# Antibody loops against a bacterial SH3 domain-containing protein

The target is a bacterial SH3 domain-containing protein: MSRYALLGLGVAASVLVAQAMPATAQRTGRCIVSDPTGTRLNVRNAPQGDVIGRLRNGTEVRIIDTARDHKGQPWAYVGYWRGGRIGWVFREFISCY

The starting antibody Fv, numbered sequentially along each chain: VH: QVQLVQSGAEVKKPGSSVKVSCKASGGTISRDPVSWVRQAPGQGLEWMGWIIAIGDFDNYAQKFQGRVIITADESSNTAYMELNSLKSEDTAVYYCAKTRPPTTTDPDYTLDFNMDIWGQGTMVTVSS VL: DIVLTQTPLSLPVSLGDQASISCRSSQSLLDPFGTTDLHWYLQKPGQSPKLLIYKVSNRASGVPDRFSGSGSGTDFTLKISRVEAEDLGVYFCSQSLNFRPGTFGAGTKLELK

Modelled complex:
């Protein structure tokens, strides 16, 4: 989670040392495409936007940004795990470590 | 230096299919878009679609949806374009093309879809 | 689909003339990251197209500095400051907004008077 590392690590000063522990420590920021329908995951130019491509399940990605659409559904802007930006995907169809 | 070499010219009957190959040398196709562009005799350029081999990330022009299949094989460093249900108006030169690899190590770089490296073209003639 | 309209479709010149080619897009080509993926290609008879300018104003490797690109939003221009014989051929603009399979303009034939 490269962007969250900027926020979480910048002040590892300690007092928060207590307990900045829920789910964020030790995560690598590496995620995988895991569309439960077994088909390729739609990639879009915006949350609920036009499909601009499709990704195979198992593709390694990272989350660059997140948003919710007006229905409250979560979306993630992803890039290849060690590569360039891709686009918006439905957040629930990627699994992160 | 990266080069793209395409398979040879083909003569096809209407209703058949053609599959054109595009083999890269001097660099990998894995992380870069490979586009397919065609040009009918005396006409302009028409973008058909693209693929990035990692993740089979692809998109096709709406005109070709359902008739074109674009694939890539990382192990052979080769992209393919298959066009089905051929018609006489599909007579054209078919090009593969790609951008050169990015020189940045920035993980947030933007993918480039410009076409700096072109194959030599493959003439496909569809006639009865 | 994003339509690119090139003008003129034919541009007769004398060697040494300045030439200017317009490309107008049916919608803005500015993407959410502040880039504009508008490109220019030259194709000579019997040859593959050749990238001249990428992202509005950047010359591709080996392209002479007499070629320049400019524009923003929907209006783009390719200029050749002094046309040489090797510059004759058909010029295409192209866009690739939001990674969709892009589109090309119809082409502008640069030819001798």
């Amino acid at each position: 989670m490269s962007r969250y590392a900027l926020l979480g690590l910048g002040v590892a000063a300690s007092v928060l040392v207590a307990q900045a522990m829920p789910a964020t420590a030790q995560r690598t920021g590496r995620c995988i495409v895991s569309d439960p329908t077994g088909t390729r995951l739609n990639v879009r130019n915006a949350p609920q936007g036009d499909v601009i491509g499709r990704l195979r399940n198992g593709t390694e990605v990272r989350i660059i940004d997140t948003a919710r659409d007006h229905k409250g559904q979560p979306w993630a802007y992803v890039g290849y795990w060690r590569g360039g930006r891709i686009g918006w995907v439905f957040r629930e169809f990627i699994s992160c470590y | 230096q990266v080069q793209l070499v395409q398979s040879g010219a083909e003569v096809k009957k209407p209703g058949s299919s053609v599959k054109v190959s595009c083999k890269a040398s001097g660099g990998t196709i894995s992380r870069d878009p490979v586009s397919w562009v065609r040009q009918a005799p005396g006409q302009g350029l028409e973008w058909m679609g693209w693929i990035i081999a990692i993740g089979d990330f692809d998109n096709y022009a709406q005109k070709f949806q359902g008739r074109v299949i674009i694939t890539a094989d990382e192990s052979s460093n080769t992209a393919y374009m298959e066009l089905n249900s051929l018609k006489s108006e599909d007579t054209a030169v078919y090009y593969c093309a790609k951008t050169r690899p990015p020189t940045t190590t920035d993980p947030d770089y933007t993918l480039d879809f410009n076409m700096d490296i072109w194959g030599q073209g493959t003439m496909v003639t569809v006639s009865s | 689909d994003i339509v690119l309209t090139q003008t003129p479709l034919s541009l007769p010149v004398s060697l040494g003339d300045q030439a200017s080619i317009s490309c107008r897009s049916s919608q803005s080509l500015l993407d959410p990251f502040g880039t504009t993926d508008l490109h220019w290609y030259l194709q000579k008879p019997g040859q593959s197209p050749k990238l001249l300018i990428y992202k509005v104003s950047n010359r591709a490797s080996g392209v002479p500095d007499r070629f320049s690109g400019s524009g923003s939003g929907t209006d783009f221009t390719l200029k050749i400051s002094r046309v040489e014989a090797e510059d004759l051929g058909v010029y295409f603009c192209s866009q690739s907004l939001n990674f969709r399979p892009g589109t090309f303009g119809a082409g502008t034939k640069l030819e001798l008077k």

All structures and changes in binding here come from a computer's assessment of predicted interfaces, not from measurement.

## The heavy-chain loops

We begin with heavy D56N + T110Y, in CDR-H2 and CDR-H3. The starting design, our baseline, has no reliable placement on the target, so neither old residue has known contacts. Predicted binding is reduced. The variant cannot be placed either, leaving us no structural explanation.

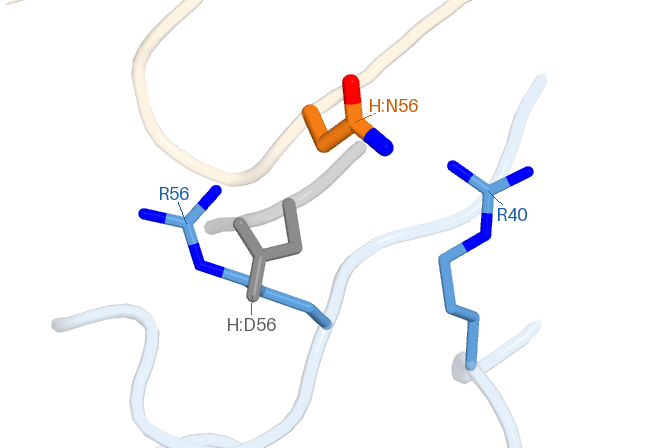
Heavy D56N near target R40 and R56, with the old side chain gray, the new one orange and target residues blue. Only one of the repeated predictions is pictured each time, with dashes for its possible hydrogen bonds; some don't hold up in repeat predictions, and the text doesn't count them.

In the same unplaced loops, we try heavy I54L + P107I. This is computed to be favorable and becomes the baseline. A pose emerges: heavy L54 rests on target Y80 and heavy I107 on target R82, while their backbones hydrogen-bond to Y80 and R62, respectively. Removing proline may free the loop to fit, though either mutation could be responsible.

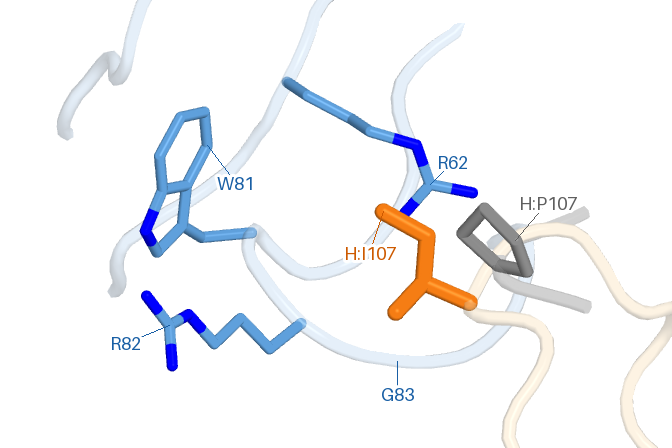
Heavy P107I with target R62, W81, R82 and G83.

Now take heavy D58R + Y109A. The aspartate forms a salt bridge with target R40; the tyrosine covers target G83 and G84 and hydrogen-bonds to the backbone at G84 and R85. The pair is expected to hurt. Heavy R58 brings positive charge up to R40, and heavy A109 holds no lasting contact. Repulsion and lost packing probably outweigh a new salt bridge from heavy D56 to R40.

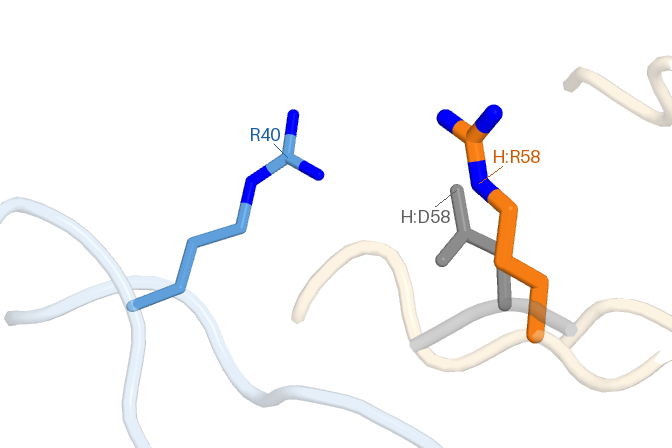
Heavy D58R beside target R40.

## Light-chain contacts and their heavy-chain neighbors

Light N98I changes a CDR-L3 residue that only grazes target N45 and I52. Predicted binding is sharply reduced, and the pose becomes uncertain. Such faint contacts do not explain this; perhaps asparagine supports the loop's shape.

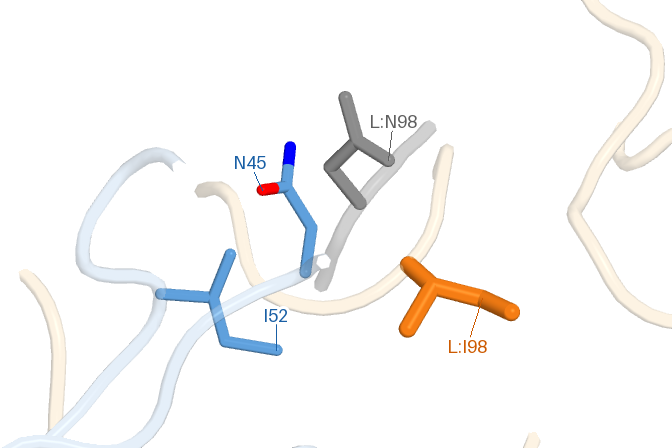
Light N98I, overlaid on the earlier pose, with target N45 and I52.

Next comes heavy R31G + L54P + I107R with light P32R. Heavy R31 hydrogen-bonds to the backbone of target R82, heavy L54 and I107 lie against target Y80 and R82, and light P32 has no regular partner. The combination is computed to be unfavorable. Heavy P54 keeps Y80 and light R32 reaches target N45, but heavy G31 makes no stable contact and heavy R107 approaches the like-charged target R62. Light F33 and F99 also leave target Y77 and I86. Repulsion is one plausible cause among several.

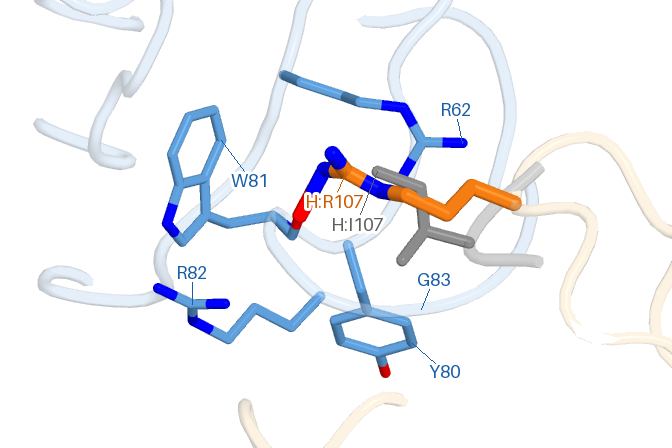
Heavy I107R with target R62, Y80, W81, R82 and G83.

## CDR-H3 and the CDR-H2 patch

Consider heavy D108F + L111Y. The aspartate bridges target R62 and R85, and the leucine sits against target G84 and R85. Predicted binding is improved, so we carry both forward. Heavy F108 now meets target R3, while heavy Y111 covers target Y80 and G84 and hydrogen-bonds to the G84 backbone. Together, the rings may supply enough packing to offset the lost salt bridges.

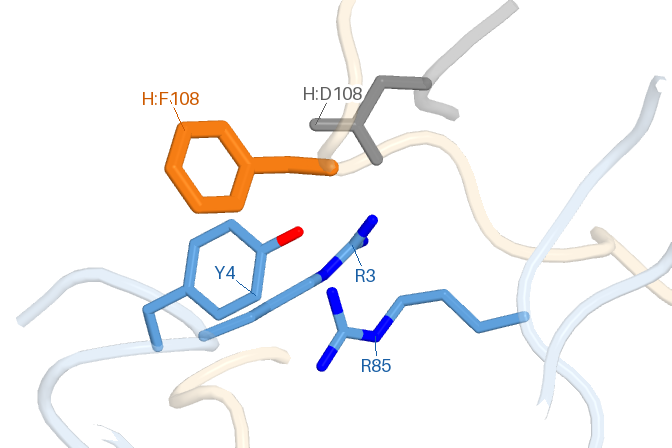
Heavy D108F with target R3, Y4 and R85, the old binder overlaid on the new pose.

Heavy F57Y + F108D changes both the ring touching target R3 and a CDR-H2 ring lying on a largely nonpolar patch: target V43, G53, R54, L55 and I86. This is expected to hurt badly. Heavy Y57 gains a hydrogen bond to the I86 backbone but loses R54, heavy D108 bridges only target R85, and light F99 leaves target I52. Accommodating the hydroxyl may shift the fit.

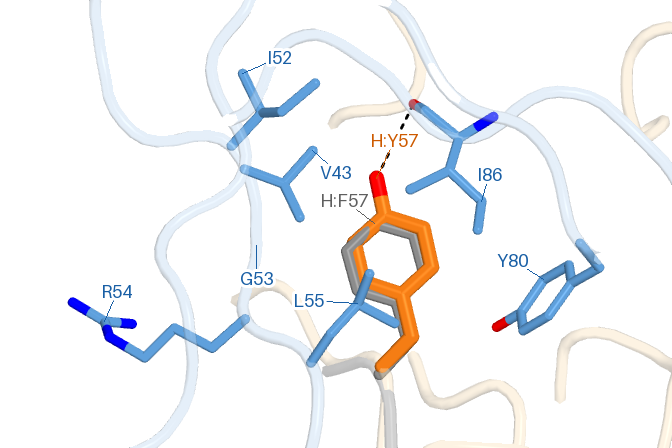
Heavy F57Y among target V43, G53, R54, L55 and I86.

What about heavy F57Y + light N98M? The phenylalanine covers that patch, while the asparagine brushes target I52. The variant is computed to be strongly unfavorable. Heavy Y57 keeps the whole patch and again bonds to the target I86 backbone, and light M98 also touches I86. These added contacts offer no clear reason for the loss.

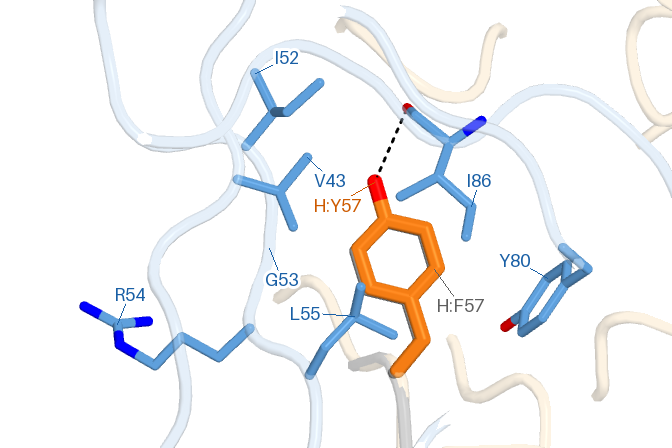
Heavy F57Y with target V43, L55, Y80 and I86.

With heavy F57Y + Y111L, we alter the patch residue and the tyrosine on target Y80 and G84. Predicted binding is greatly reduced. Heavy L111 contacts target G84 and R85, and heavy Y57 once more bonds to the I86 backbone. Three setbacks share F57Y, which casts suspicion on it in this baseline, although none isolates it.

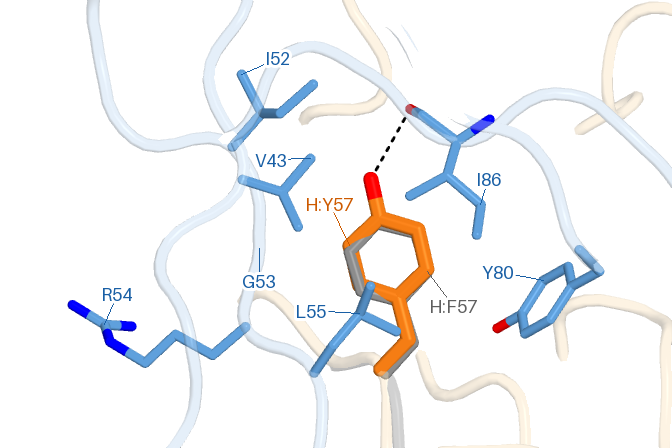
Heavy F57Y beside target G53, R54, L55 and I86.

We turn to heavy D58Y + P102T + T103P + F108D. Heavy D58 pairs with target R40, heavy F108 touches target R3, and the other two have no persistent contacts. The set is expected to help and becomes our baseline. Heavy Y58 lies against target R40 and R54, pairing its backbone with R54, while heavy D56 takes over the R40 salt bridge. Heavy D108 bridges both target R62 and R85, and positions 102 and 103 stay clear. The gain may come from adding packing while satisfying the arginines' charges.

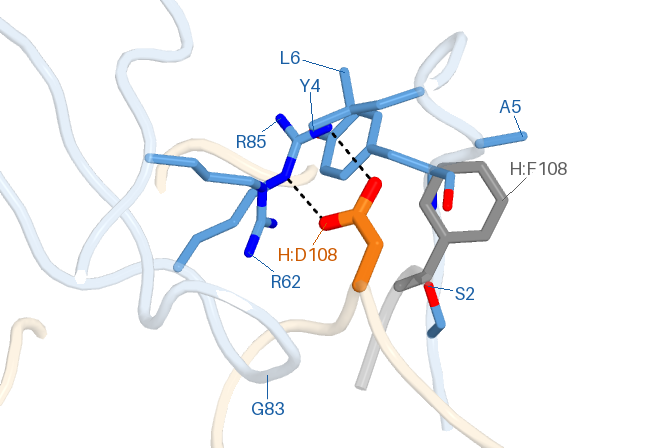
Heavy F108D with target Y4, R62 and R85.

Heavy Y111L now comes alone. The tyrosine still covers target Y80 and G84, but no longer makes its hydrogen bond. Predicted binding is improved, and we keep the leucine, which settles against target R85. With that bond gone, a smaller nonpolar side chain may suit the present loop better.

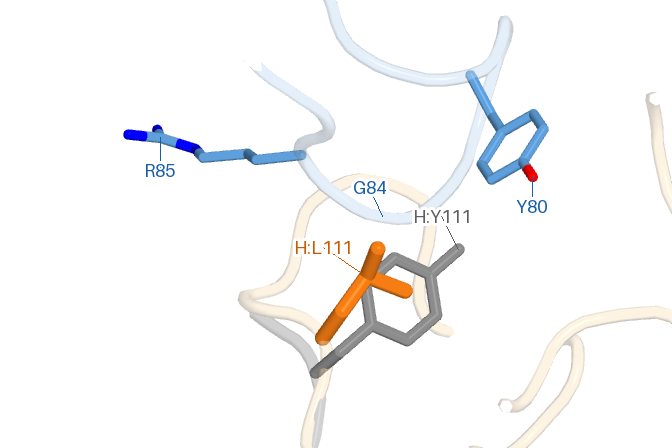
Heavy Y111L with target Y80, G84 and R85.

Heavy D108Y replaces the aspartate bridging target R62 and R85. It is computed to be highly unfavorable. Both bridges vanish, leaving the tyrosine a hydrogen bond from its backbone to R85, and heavy L111 loses its packing. Charge pairing appears important in this arrangement, even though phenylalanine was accepted earlier alongside L111Y.

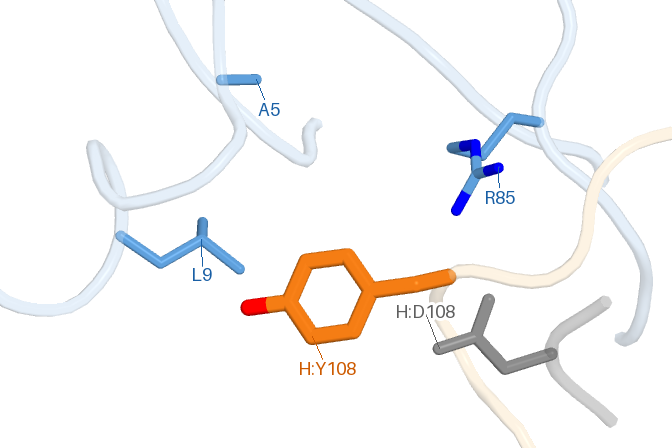
Heavy D108Y with target A5, L9 and R85, the old binder overlaid on the new pose.

In heavy S30R + F57Y, the CDR-H1 serine has no lasting target contact, and the phenylalanine occupies its usual patch. This is expected to help, and the baseline takes both mutations. Heavy R30 stays clear, while heavy Y57 keeps all the packing without bonding to target I86. The contacts do not explain the gain, but tyrosine's effect here seems to depend on the surrounding sequence.

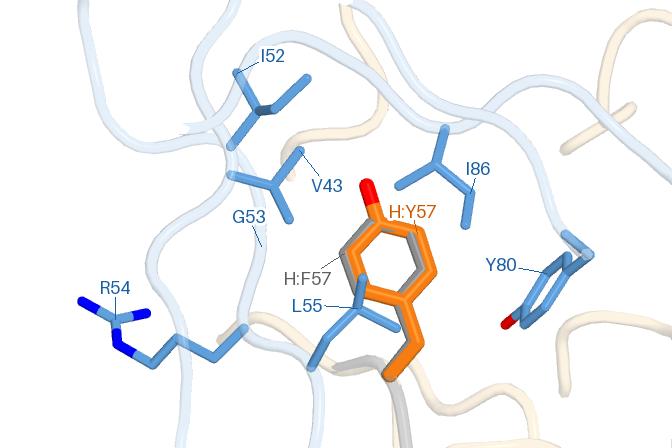
Heavy F57Y among target V43, I52, G53, R54, L55 and I86.

## The aromatic contacts and the arginines around CDR-H2

Heavy Y57N + Y109S replaces the ring on the patch and the ring over target G83 and G84. Predicted binding is drastically reduced, and no dependable pose remains. Small polar side chains probably cannot cover these surfaces.

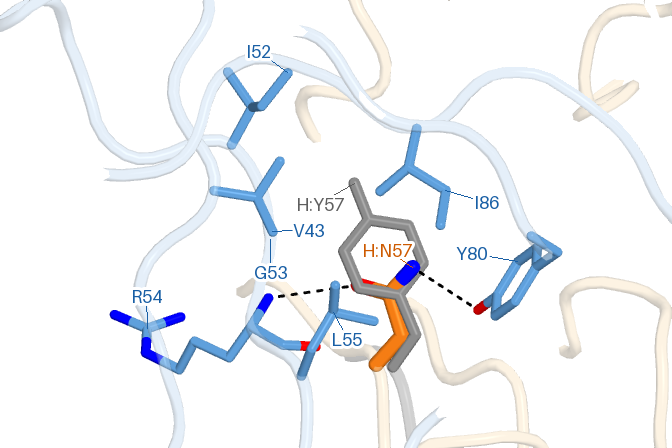
Heavy Y57N with target V43, G53, L55 and I86.

Heavy Y109H + light N98W changes the tyrosine over the two glycines and the asparagine skimming target N45 and I52. It is expected to hurt considerably. Light W98 packs against both neighbors, but heavy H109 loses target G83 and heavy D108 loses target R62. A weaker CDR-H3 fit may be responsible, though every substitution tried at light N98 has also accompanied a large predicted loss.

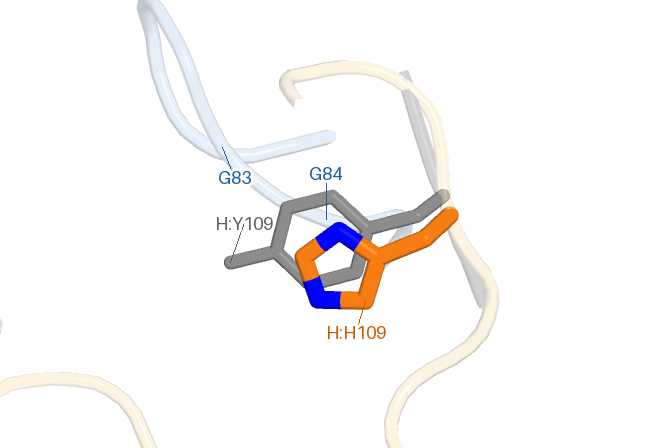
Heavy Y109H beside target G83 and G84.

Now heavy D56Q + Y58W. The aspartate bridges target R40 and R56, and the tyrosine lies along target R40 and R54. The pair is computed to be very unfavorable, with no trustworthy placement. Lost charge, added bulk or both could be the cause.

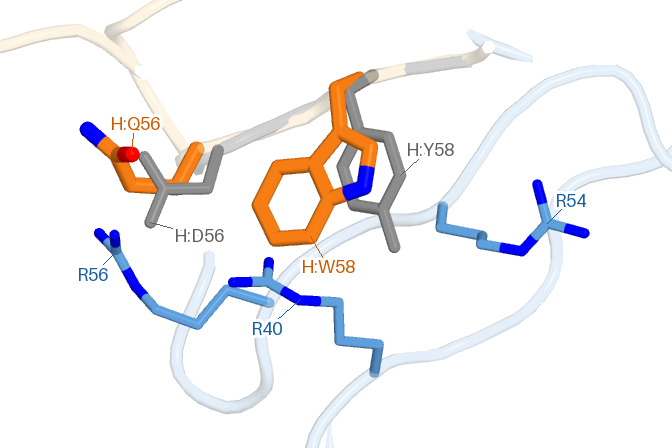
Heavy D56Q + Y58W, overlaid on the earlier pose, with target R40, R54 and R56.

Heavy Y57Q + Y109F again alters the residues on the patch and the glycines. Predicted binding is severely reduced, and the pose is unresolved. Since phenylalanine preserves the ring at 109, losing the ring at 57 is the likelier cause.

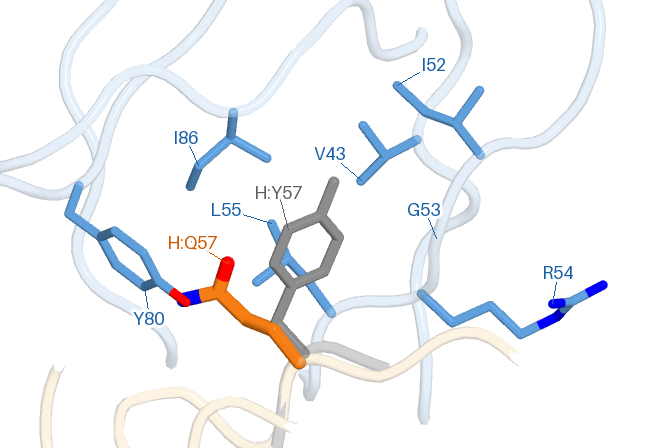
Heavy Y57Q, overlaid on the earlier pose, with target V43, G53, L55 and I86.

Heavy G55L + D56G changes a glycine whose backbone pairs with target R56 and the aspartate bridging target R40 and R56. This is expected to hurt greatly, and the binder cannot be placed reliably. The turn may need glycine's flexibility, and the arginines also lose their acidic partner.

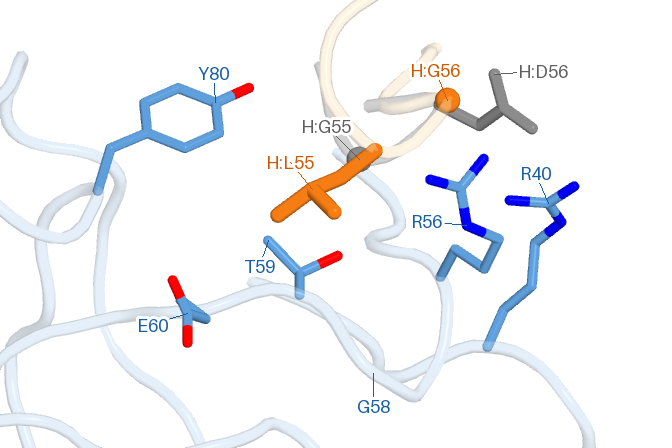
Heavy G55L + D56G, overlaid on the earlier pose, with target R40, R56 and T59.

## What this surface asks of a binder

The best design carries heavy S30R + I54L + F57Y + D58Y + P102T + T103P + P107I, with a confidently modelled interface and predicted binding far above the start.

Its sequence: VH: QVQLVQSGAEVKKPGSSVKVSCKASGGTIRRDPVSWVRQAPGQGLEWMGWIIALGDYYNYAQKFQGRVIITADESSNTAYMELNSLKSEDTAVYYCAKTRPTPTTDIDYTLDFNMDIWGQGTMVTVSS VL: DIVLTQTPLSLPVSLGDQASISCRSSQSLLDPFGTTDLHWYLQKPGQSPKLLIYKVSNRASGVPDRFSGSGSGTDFTLKISRVEAEDLGVYFCSQSLNFRPGTFGAGTKLELK

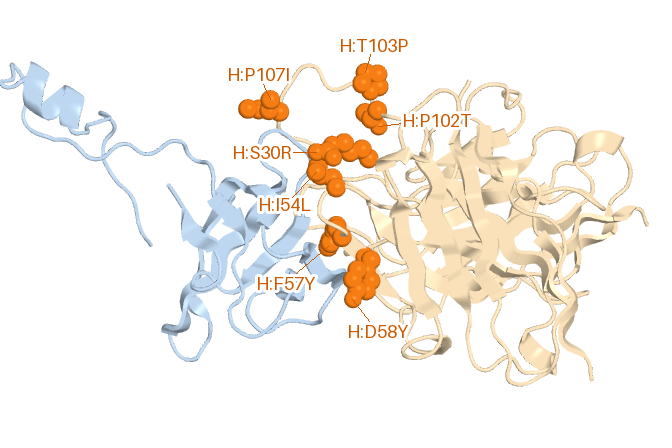
The final complex, with the target pale blue, the binder pale orange and side chains that differ from the start as orange spheres.

The predictions favor acidic side chains at heavy 56, facing target R40 and R56, and heavy 108, facing target R62 and R85. They favor an aromatic ring at heavy 57 on the patch around target V43, L55 and I86, with the choice of phenylalanine or tyrosine depending on context. Tyrosines suit heavy 58, along target R40 and R54, and heavy 109, over target G83 and G84.

Aliphatic residues at heavy 54, 107 and 111 supply packing on target Y80, R82 and R85, respectively. Heavy G55 and N59 add hydrogen bonds along the target strand from I52 to R56, while light F33 and F99 rest on target Y77 and I52.

The predictions discourage positive charges beside the target's arginines, removing the aromatic rings or either aspartate from the finished interface, and replacing heavy G55 or light N98. Most of these preferences come from combined mutations, so they are best applied with the neighboring residues in mind.